Designing a minibinder against Leptospira CheD 2

The surface this binder covers is made mostly of loops. One long loop displays methionine, phenylalanine, valine and leucine side chains alongside a pair of serines. The site continues over a patch of small residues around a histidine and reaches a charged edge. It belongs to the probable chemoreceptor glutamine deamidase CheD 2 of Leptospira interrogans serogroup Icterohaemorrhagiae serovar copenhageni. All structures and binding effects here are computed predictions, not experimental findings.

Target sequence: MLTKGSKVVNVGIADMQGAQSPEILRTTLGSCIGVVFYAPDKKIGAMAHFMLSKDPSGKDSQKNPFKYAETAIPLLIKKMNEMGCNPGEYSVRLFGGASMFKGVQSSFLQNIGEQNILTARAILEQSKIPLILEDVGGNDGRTISLYLDDGRVLLKKGGFEKYLYKVR

Starting binder, 70 residues long: MKKYTDEELLEITLEMLDSEDMKKYQSMINEAYKEAKSKADGKGVEKEFKKIMNKIADKFLEKREKEKKQ

In silico complex, binder last:
């Protein structure tokens, strides 16, 4: 539900944005993951767009923490807390991770979406943050828009669009 | 003639697929794989595929640089 003057903020690859009502956060996802944090009672949220599950060296993730699930998710938790949320006030939804290349057998393209999803799930479980909804995998890219007014996500996938209203 | 590492090719590919032109790049990469299969067998397919992917990655990065200057 848009109000007049609503601002759409695009969240780019390897980036993160926090926002509040009545802002809208949007990102486009192929095999990367869009992770959505939302606190329904305060109407505060954050979105990150990470590319990879982890940085084996640890050096790039220090410089580019939102590029990797392992560093992005803890920093999103910190961001939610900095915006005034307490533990237990917010939950997470995951989107993306599509397999974009049926029949392509290449060492450098294998299972990136799947590994991202698995890593994100593990970190959220360890952090005891509810993962309440996923729209992940498949063969189609996605565009997602998080509406901070009520926490709904507009999901555009495969020529279709629908609103996802689960926020807790 | 820059040759990208596997890690660099992966990251550039992920950028292409998260762009507004994702369907275009998805098609280009699928066609690159079909071309590689037509030129080689077995292990040679991966080598040919990476060769074509290096060219696609170069063009993507060149386009990205031009858009930054505009």
């Amino acid at each position: 539900m848009l109000t007049k003057g609503s601002k759409v903020v695009n969240v780019g690859i390897a980036d993160m944005q926090g926002a509040q009502s009545p802002e809208i956060l949007r990102t486009t996802l192929g095999s990367c993951i869009g992770v959505v944090f939302y606190a329904p009672d305060k109407k505060i949220g954050a979105m990150a767009h990470f590319m990879l599950s982890k940085d084996p060296s640890g050096k790039d993730s220090q410089k580019n923490p939102f590029k990797y699930a392992e560093t992005a998710i803890p920093l999103l938790i910190k961001k939610m807390n900095e915006m005034g949320c307490n533990p237990g006030e917010y939950s997470v939804r995951l989107f993306g991770g599509a397999s974009m290349f049926k029949g392509v057998q290449s060492s450098f393209l294998q299972n990136i979406g799947e590994q991202n999803i698995l890593t994100a799930r593990a970190i959220l479980e360890q952090s005891k943050i509810p993962l309440i909804l996923e729209d992940v995998g498949g063969n189609d890219g996605r565009t997602i828009s998080l509406y901070l007014d009520d926490g709904r996500v507009l999901l555009k996938k495969g020529g279709f669009e629908k609103y996802l209203y689960k926020v807790r | 003639m820059k040759k990208y590492t596997d890690e660099e090719l992966l990251e550039i590919t992920l950028e292409m697929l998260d762009s507004e032109d994702m369907k275009k790049y998805q098609s280009m990469i699928n066609e690159a794989y079909k071309e590689a299969k037509s030129k080689a067998d077995g292990k040679g397919v991966e080598k040919e595929f990476k060769k074509i992917m290096n060219k696609i990655a170069d063009k993507f990065l060149e386009k990205r640089e031009k858009e930054k200057k505009q």

The binder's first helix lays Leu9, Leu10, Leu14 and Leu17 against nonpolar target side chains, while its second and third helices hold the long loop, from target Met100 to Leu109. Each trial makes one or more replacements in the baseline, the best design up to that point.

Trial 1 tests Glu46→Asn in the third helix. Once it is introduced, the binder is predicted to be neither tighter nor weaker. Glutamate hydrogen-bonds to target Ser106 and Ser107. The shorter asparagine gives up the Ser106 bond but still reaches the side chain and backbone of Ser107, which suggests that a negative charge is optional here. The baseline keeps Glu46.

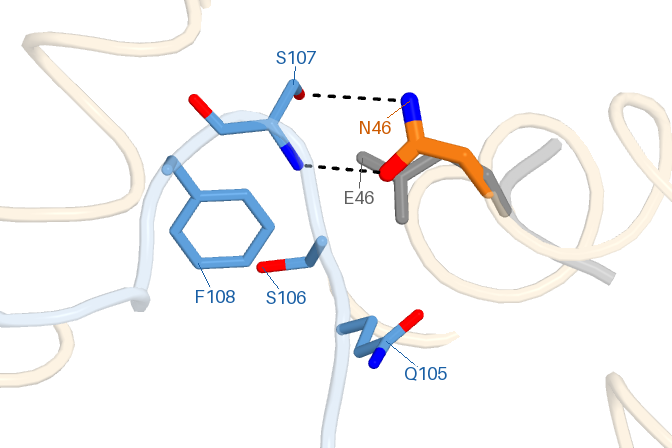
Glu46→Asn beside target Ser106 and Ser107, with the old side chain in gray, the new one in orange and target residues in blue. Dashes in these pictures mark polar contacts in a single prediction; only those that persist from model to model count as bonds in the text.

In trial 2, the complex with the Asp6→Glu variant is modelled as about as tight as the baseline. Both residues rest on target Phe108 from the start of the first helix. The longer glutamate adds a hydrogen bond to target Ser107, with no evident benefit, and Asp6 stays.

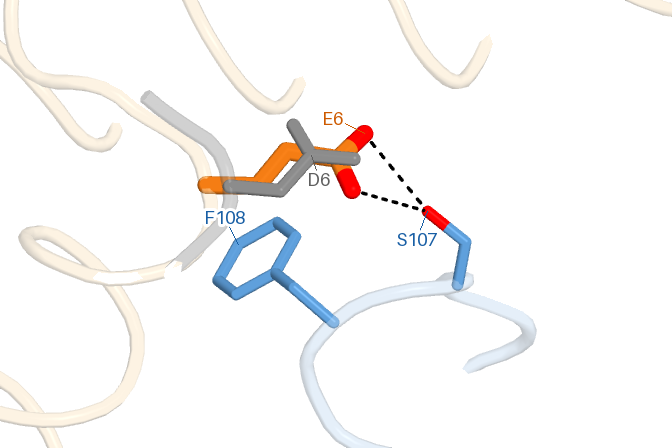
Asp6→Glu next to target Ser107 and Phe108.

Applied to the baseline in trial 3, Asp18→Ser is predicted to favor binding. At the end of the first helix, aspartate touches target Ile13, Cys32 and His49, and hydrogen-bonds to His49 and the Gly30 backbone. Serine keeps only the Ile13 contact and the His49 bond. Elsewhere, binder Asp6 gains a bond to target Ser107, and binder Met53 meets target Phe108. One plausible reading is that a small hydroxyl satisfies the histidine without the cost of stripping water from a carboxylate. Ser18 joins the baseline.

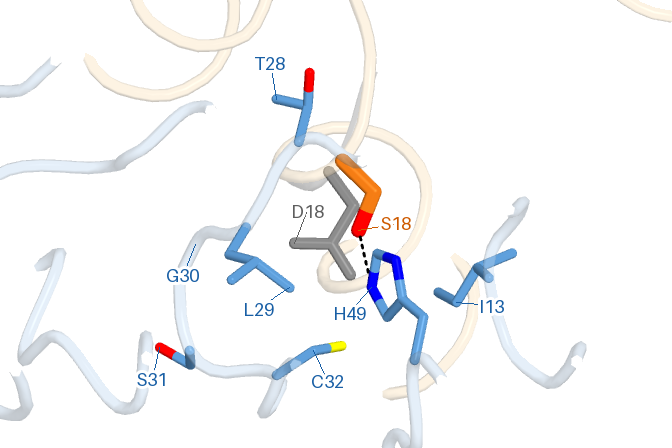
Asp18→Ser among target Ile13, Gly30, Cys32 and His49.

Trial 4 brings Asp6→Glu to this new baseline, and the predicted binding outlook is neutral. Aspartate now already bonds to target Ser107 and touches Phe108, so glutamate simply repeats those contacts. The replacement is not kept.

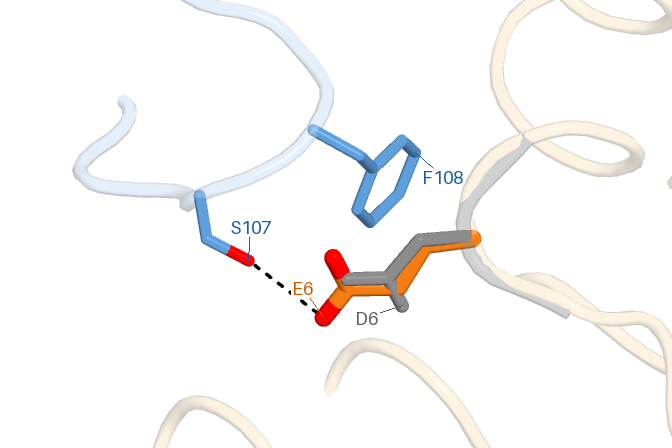
Asp6→Glu with target Ser107 and Phe108.

For the binder carrying Tyr33→Lys in trial 5, computed association with the target is on par with the baseline. From the second helix, tyrosine lies against target Val104 and Gln105 and bonds to the Gln105 backbone. Lysine preserves that bond and the Val104 contact. Binder Asn30 picks up contacts with target Phe101 and Lys102 while the first helix loses some of its own, changes that may offset each other. Tyr33 remains.

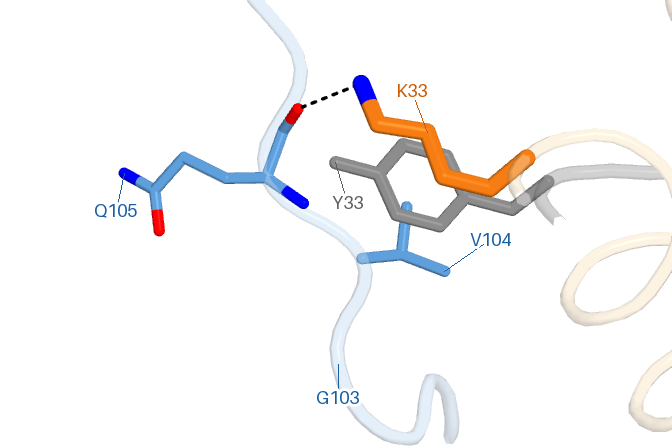
Tyr33→Lys alongside target Gly103, Val104 and Gln105.

Once Leu17→Ile is introduced in trial 6, the binder is predicted to become slightly tighter. Leucine sits against target Met100 and Phe101. Isoleucine keeps both, touches target Gly30 and forms a backbone-to-backbone hydrogen bond with it. Its different branching may let the first helix settle closer to the glycine. Ile17 is carried forward.

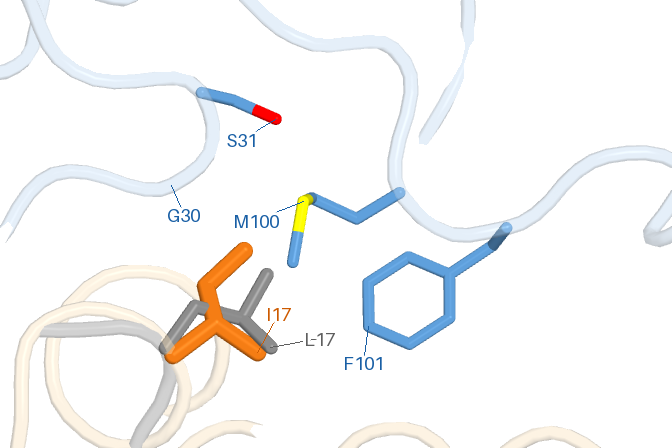
Leu17→Ile amid target Gly30, Ser31, Met100 and Phe101.

Trial 7 combines Ile17→Val, Gln26→Glu, Tyr33→Leu and Glu46→Tyr, and the modelled complex is far less tight than the baseline. The smaller Val17 retains target Phe101 but loses Gly30 and Met100. Binder Glu26 lacks glutamine's hydrogen-bond donor and drops the bond to the target Met100 backbone. Binder Leu33 touches target Gly103 and Val104 but no longer bonds to Gln105, and binder Tyr46 leans on target Ser107 and Phe108 without bonding to either serine. Losing so much hydrogen bonding probably hurts, though no single replacement can be blamed. All are discarded.

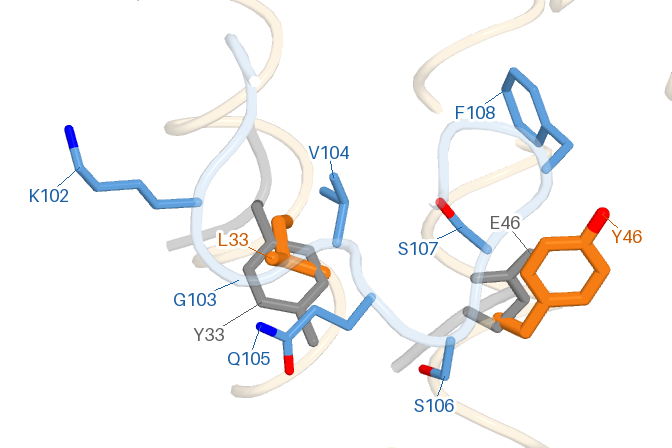
Glu46→Tyr and Tyr33→Leu along the target loop from Lys102 to Phe108.

Applied together in trial 8, Asp6→Glu, Ile17→Leu, Ser19→Thr and Met22→Pro are expected to disfavor binding. Binder position 6 keeps its contacts, and loop position 19 only grazes target Thr28 either way. Leucine loses the contact and backbone bond with target Gly30. Proline trades methionine's contacts with target Met100 and Gly141 for Thr28, and may also constrain the second helix. Undoing the slight gain from isoleucine could explain part of the decline, but the effects are not separated. The baseline stands.

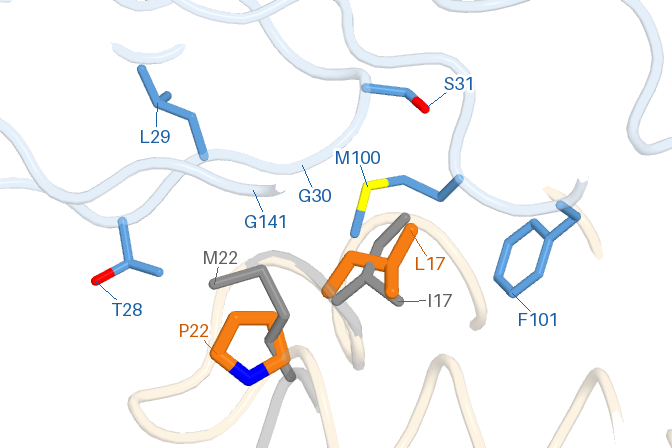
Ile17→Leu and Met22→Pro near target Thr28, Gly30, Met100, Phe101 and Gly141.

Trial 9 makes Asp6→Glu, Glu7→Lys, Ser38→Glu and Glu46→Asn, and the predicted binding outlook is slightly positive. In the first helix, Glu7 has no lasting target contact, whereas lysine forms a salt bridge with target Asp60 and a hydrogen bond with Tyr68, despite the like charge of target Lys67 nearby. Binder position 38, in the second helix, stays off the interface. Binder Glu6 keeps its partners, and Asn46 holds target Ser107 while releasing Ser106. Since the replacements at 6 and 46 look neutral alone on earlier baselines, Lys7 is a plausible contributor, but this trial does not isolate it. All four enter the baseline.

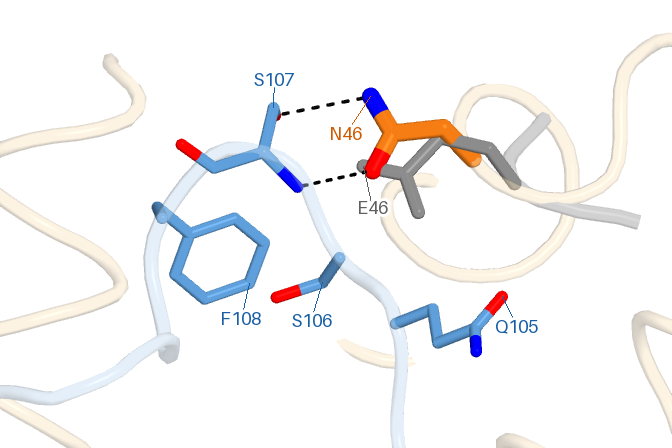
Glu46→Asn facing target Gln105, Ser106, Ser107 and Phe108.

For the binder carrying Lys7→Trp in trial 10, predicted association is slightly disfavored relative to the baseline. Tryptophan gives up the links to target Asp60 and Tyr68 and rests on target Leu52 and Pro56 instead. This nonpolar contact may repay much of the loss. Lys7 stays.

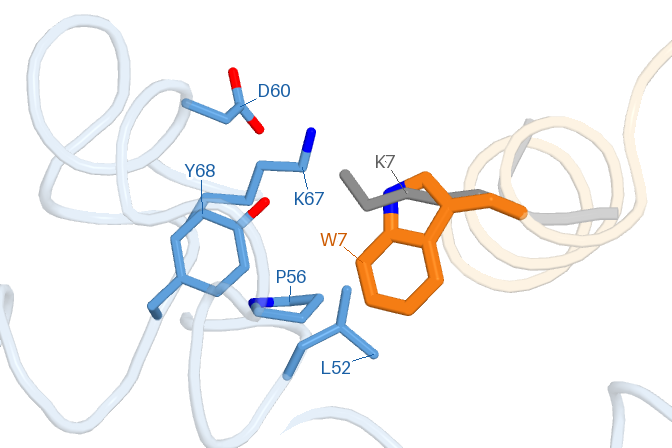
Lys7→Trp with target Leu52, Pro56, Asp60, Lys67 and Tyr68.

Once Glu11→Lys is introduced in trial 11, the modelled binder becomes far weaker. Glutamate, one helical turn from binder Lys7, touches target Met51 and forms a salt bridge with target Lys67. Lysine keeps only Met51, and binder Lys7 also loses its links to target Asp60 and Tyr68. The charge reversal appears to undo the whole polar network, and it is not kept.

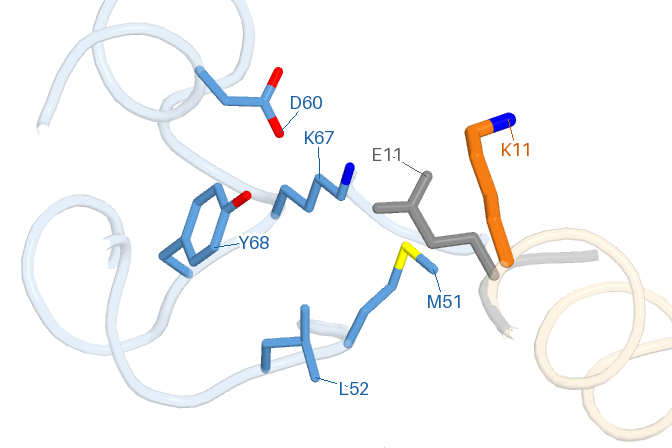
Glu11→Lys near target Met51, Asp60, Lys67 and Tyr68.

In trial 12, the complex with the Met53→Ile variant is computed to be about as tight as the baseline. Either side chain only brushes target Phe108 from the third helix. Binder Ser18 loses its bond to target His49, and binder Leu14 its contact with target Cys32, at no apparent cost, so neither seems essential. Met53 remains.

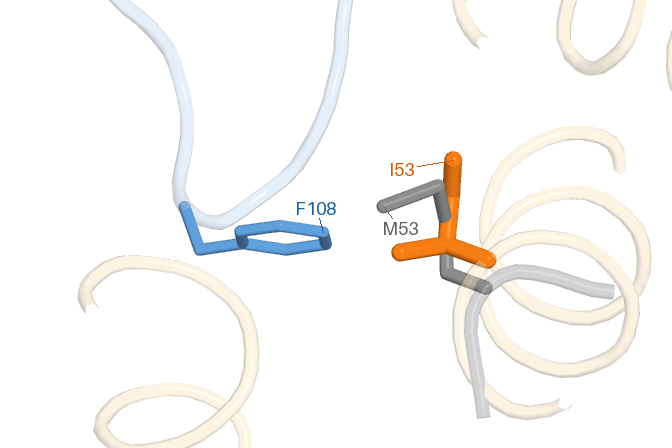
Met53→Ile beside target Phe108.

Applied to the baseline in trial 13, Met53→Phe is predicted to disfavor binding slightly. The ring makes fuller contact with target Phe108 than methionine does, and the first helix gains contacts too, so the contacts do not explain the decline. Methionine is retained.

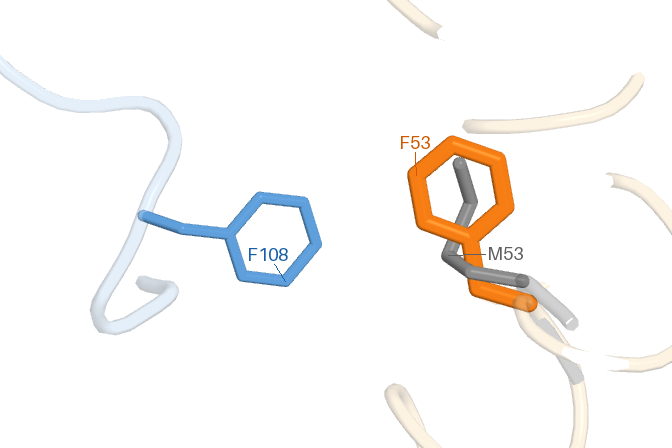
Met53→Phe beside target Phe108.

Trial 14 makes Glu11→Ile, and the predicted binding outlook is strongly negative. Isoleucine keeps target Met51 but cannot form the salt bridge with target Lys67, and binder Lys7 again lets go of target Asp60 and Tyr68. Because a neutral side chain and a positive one both cause a large drop, the missing carboxylate is a likelier cause than charge repulsion alone. Glu11 stays.

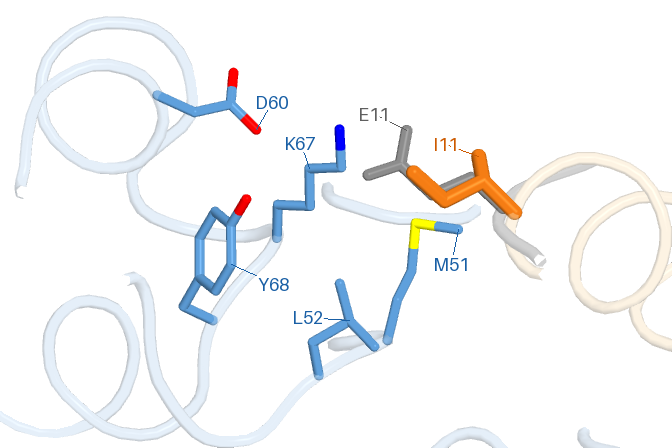
Glu11→Ile near target Met51, Asp60, Lys67 and Tyr68.

The best design overall comes from trial 9 and carries Asp6→Glu, Glu7→Lys, Leu17→Ile, Asp18→Ser, Ser38→Glu and Glu46→Asn. It is predicted to bind far better than the starting design, with moderate confidence in the modelled interface.

Final sequence: MKKYTEKELLEITLEMISSEDMKKYQSMINEAYKEAKEKADGKGVNKEFKKIMNKIADKFLEKREKEKKQ

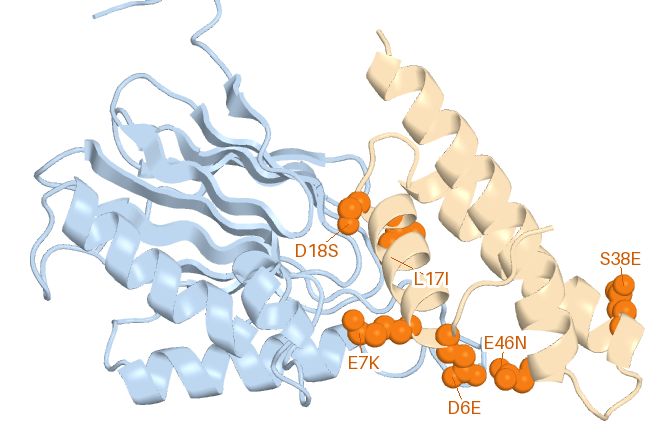
The whole final complex, with the target in pale blue, the binder in pale orange and side chains that differ from the start as orange spheres.

Against this target, the predictions favor a nonpolar face bordered by well-placed polar groups. Binder Leu9, Leu10, Thr13, Leu14, Ile29 and Phe49, none of them varied here, cover target Met51, Phe101, Val104, Phe108, Leu109 and Ile112. Near target Gly30 and His49, isoleucine is slightly preferred to leucine at binder position 17, and a small, neutral serine is preferred to aspartate at 18. The clearest requirement is glutamate at binder position 11, which pairs with target Lys67 and seems to help binder Lys7 reach target Asp60 and Tyr68.

Along the target's long loop, the favored designs keep hydrogen-bonding side chains on the binder: aspartate or glutamate at 6, glutamine at 26, tyrosine or lysine at 33, and glutamate or asparagine at 46. The predictions argue against removing the carboxylate at 11 or shedding several of these loop bonds at once, and they mildly disfavor tryptophan at 7 and phenylalanine at 53, even though both rings add nonpolar contact.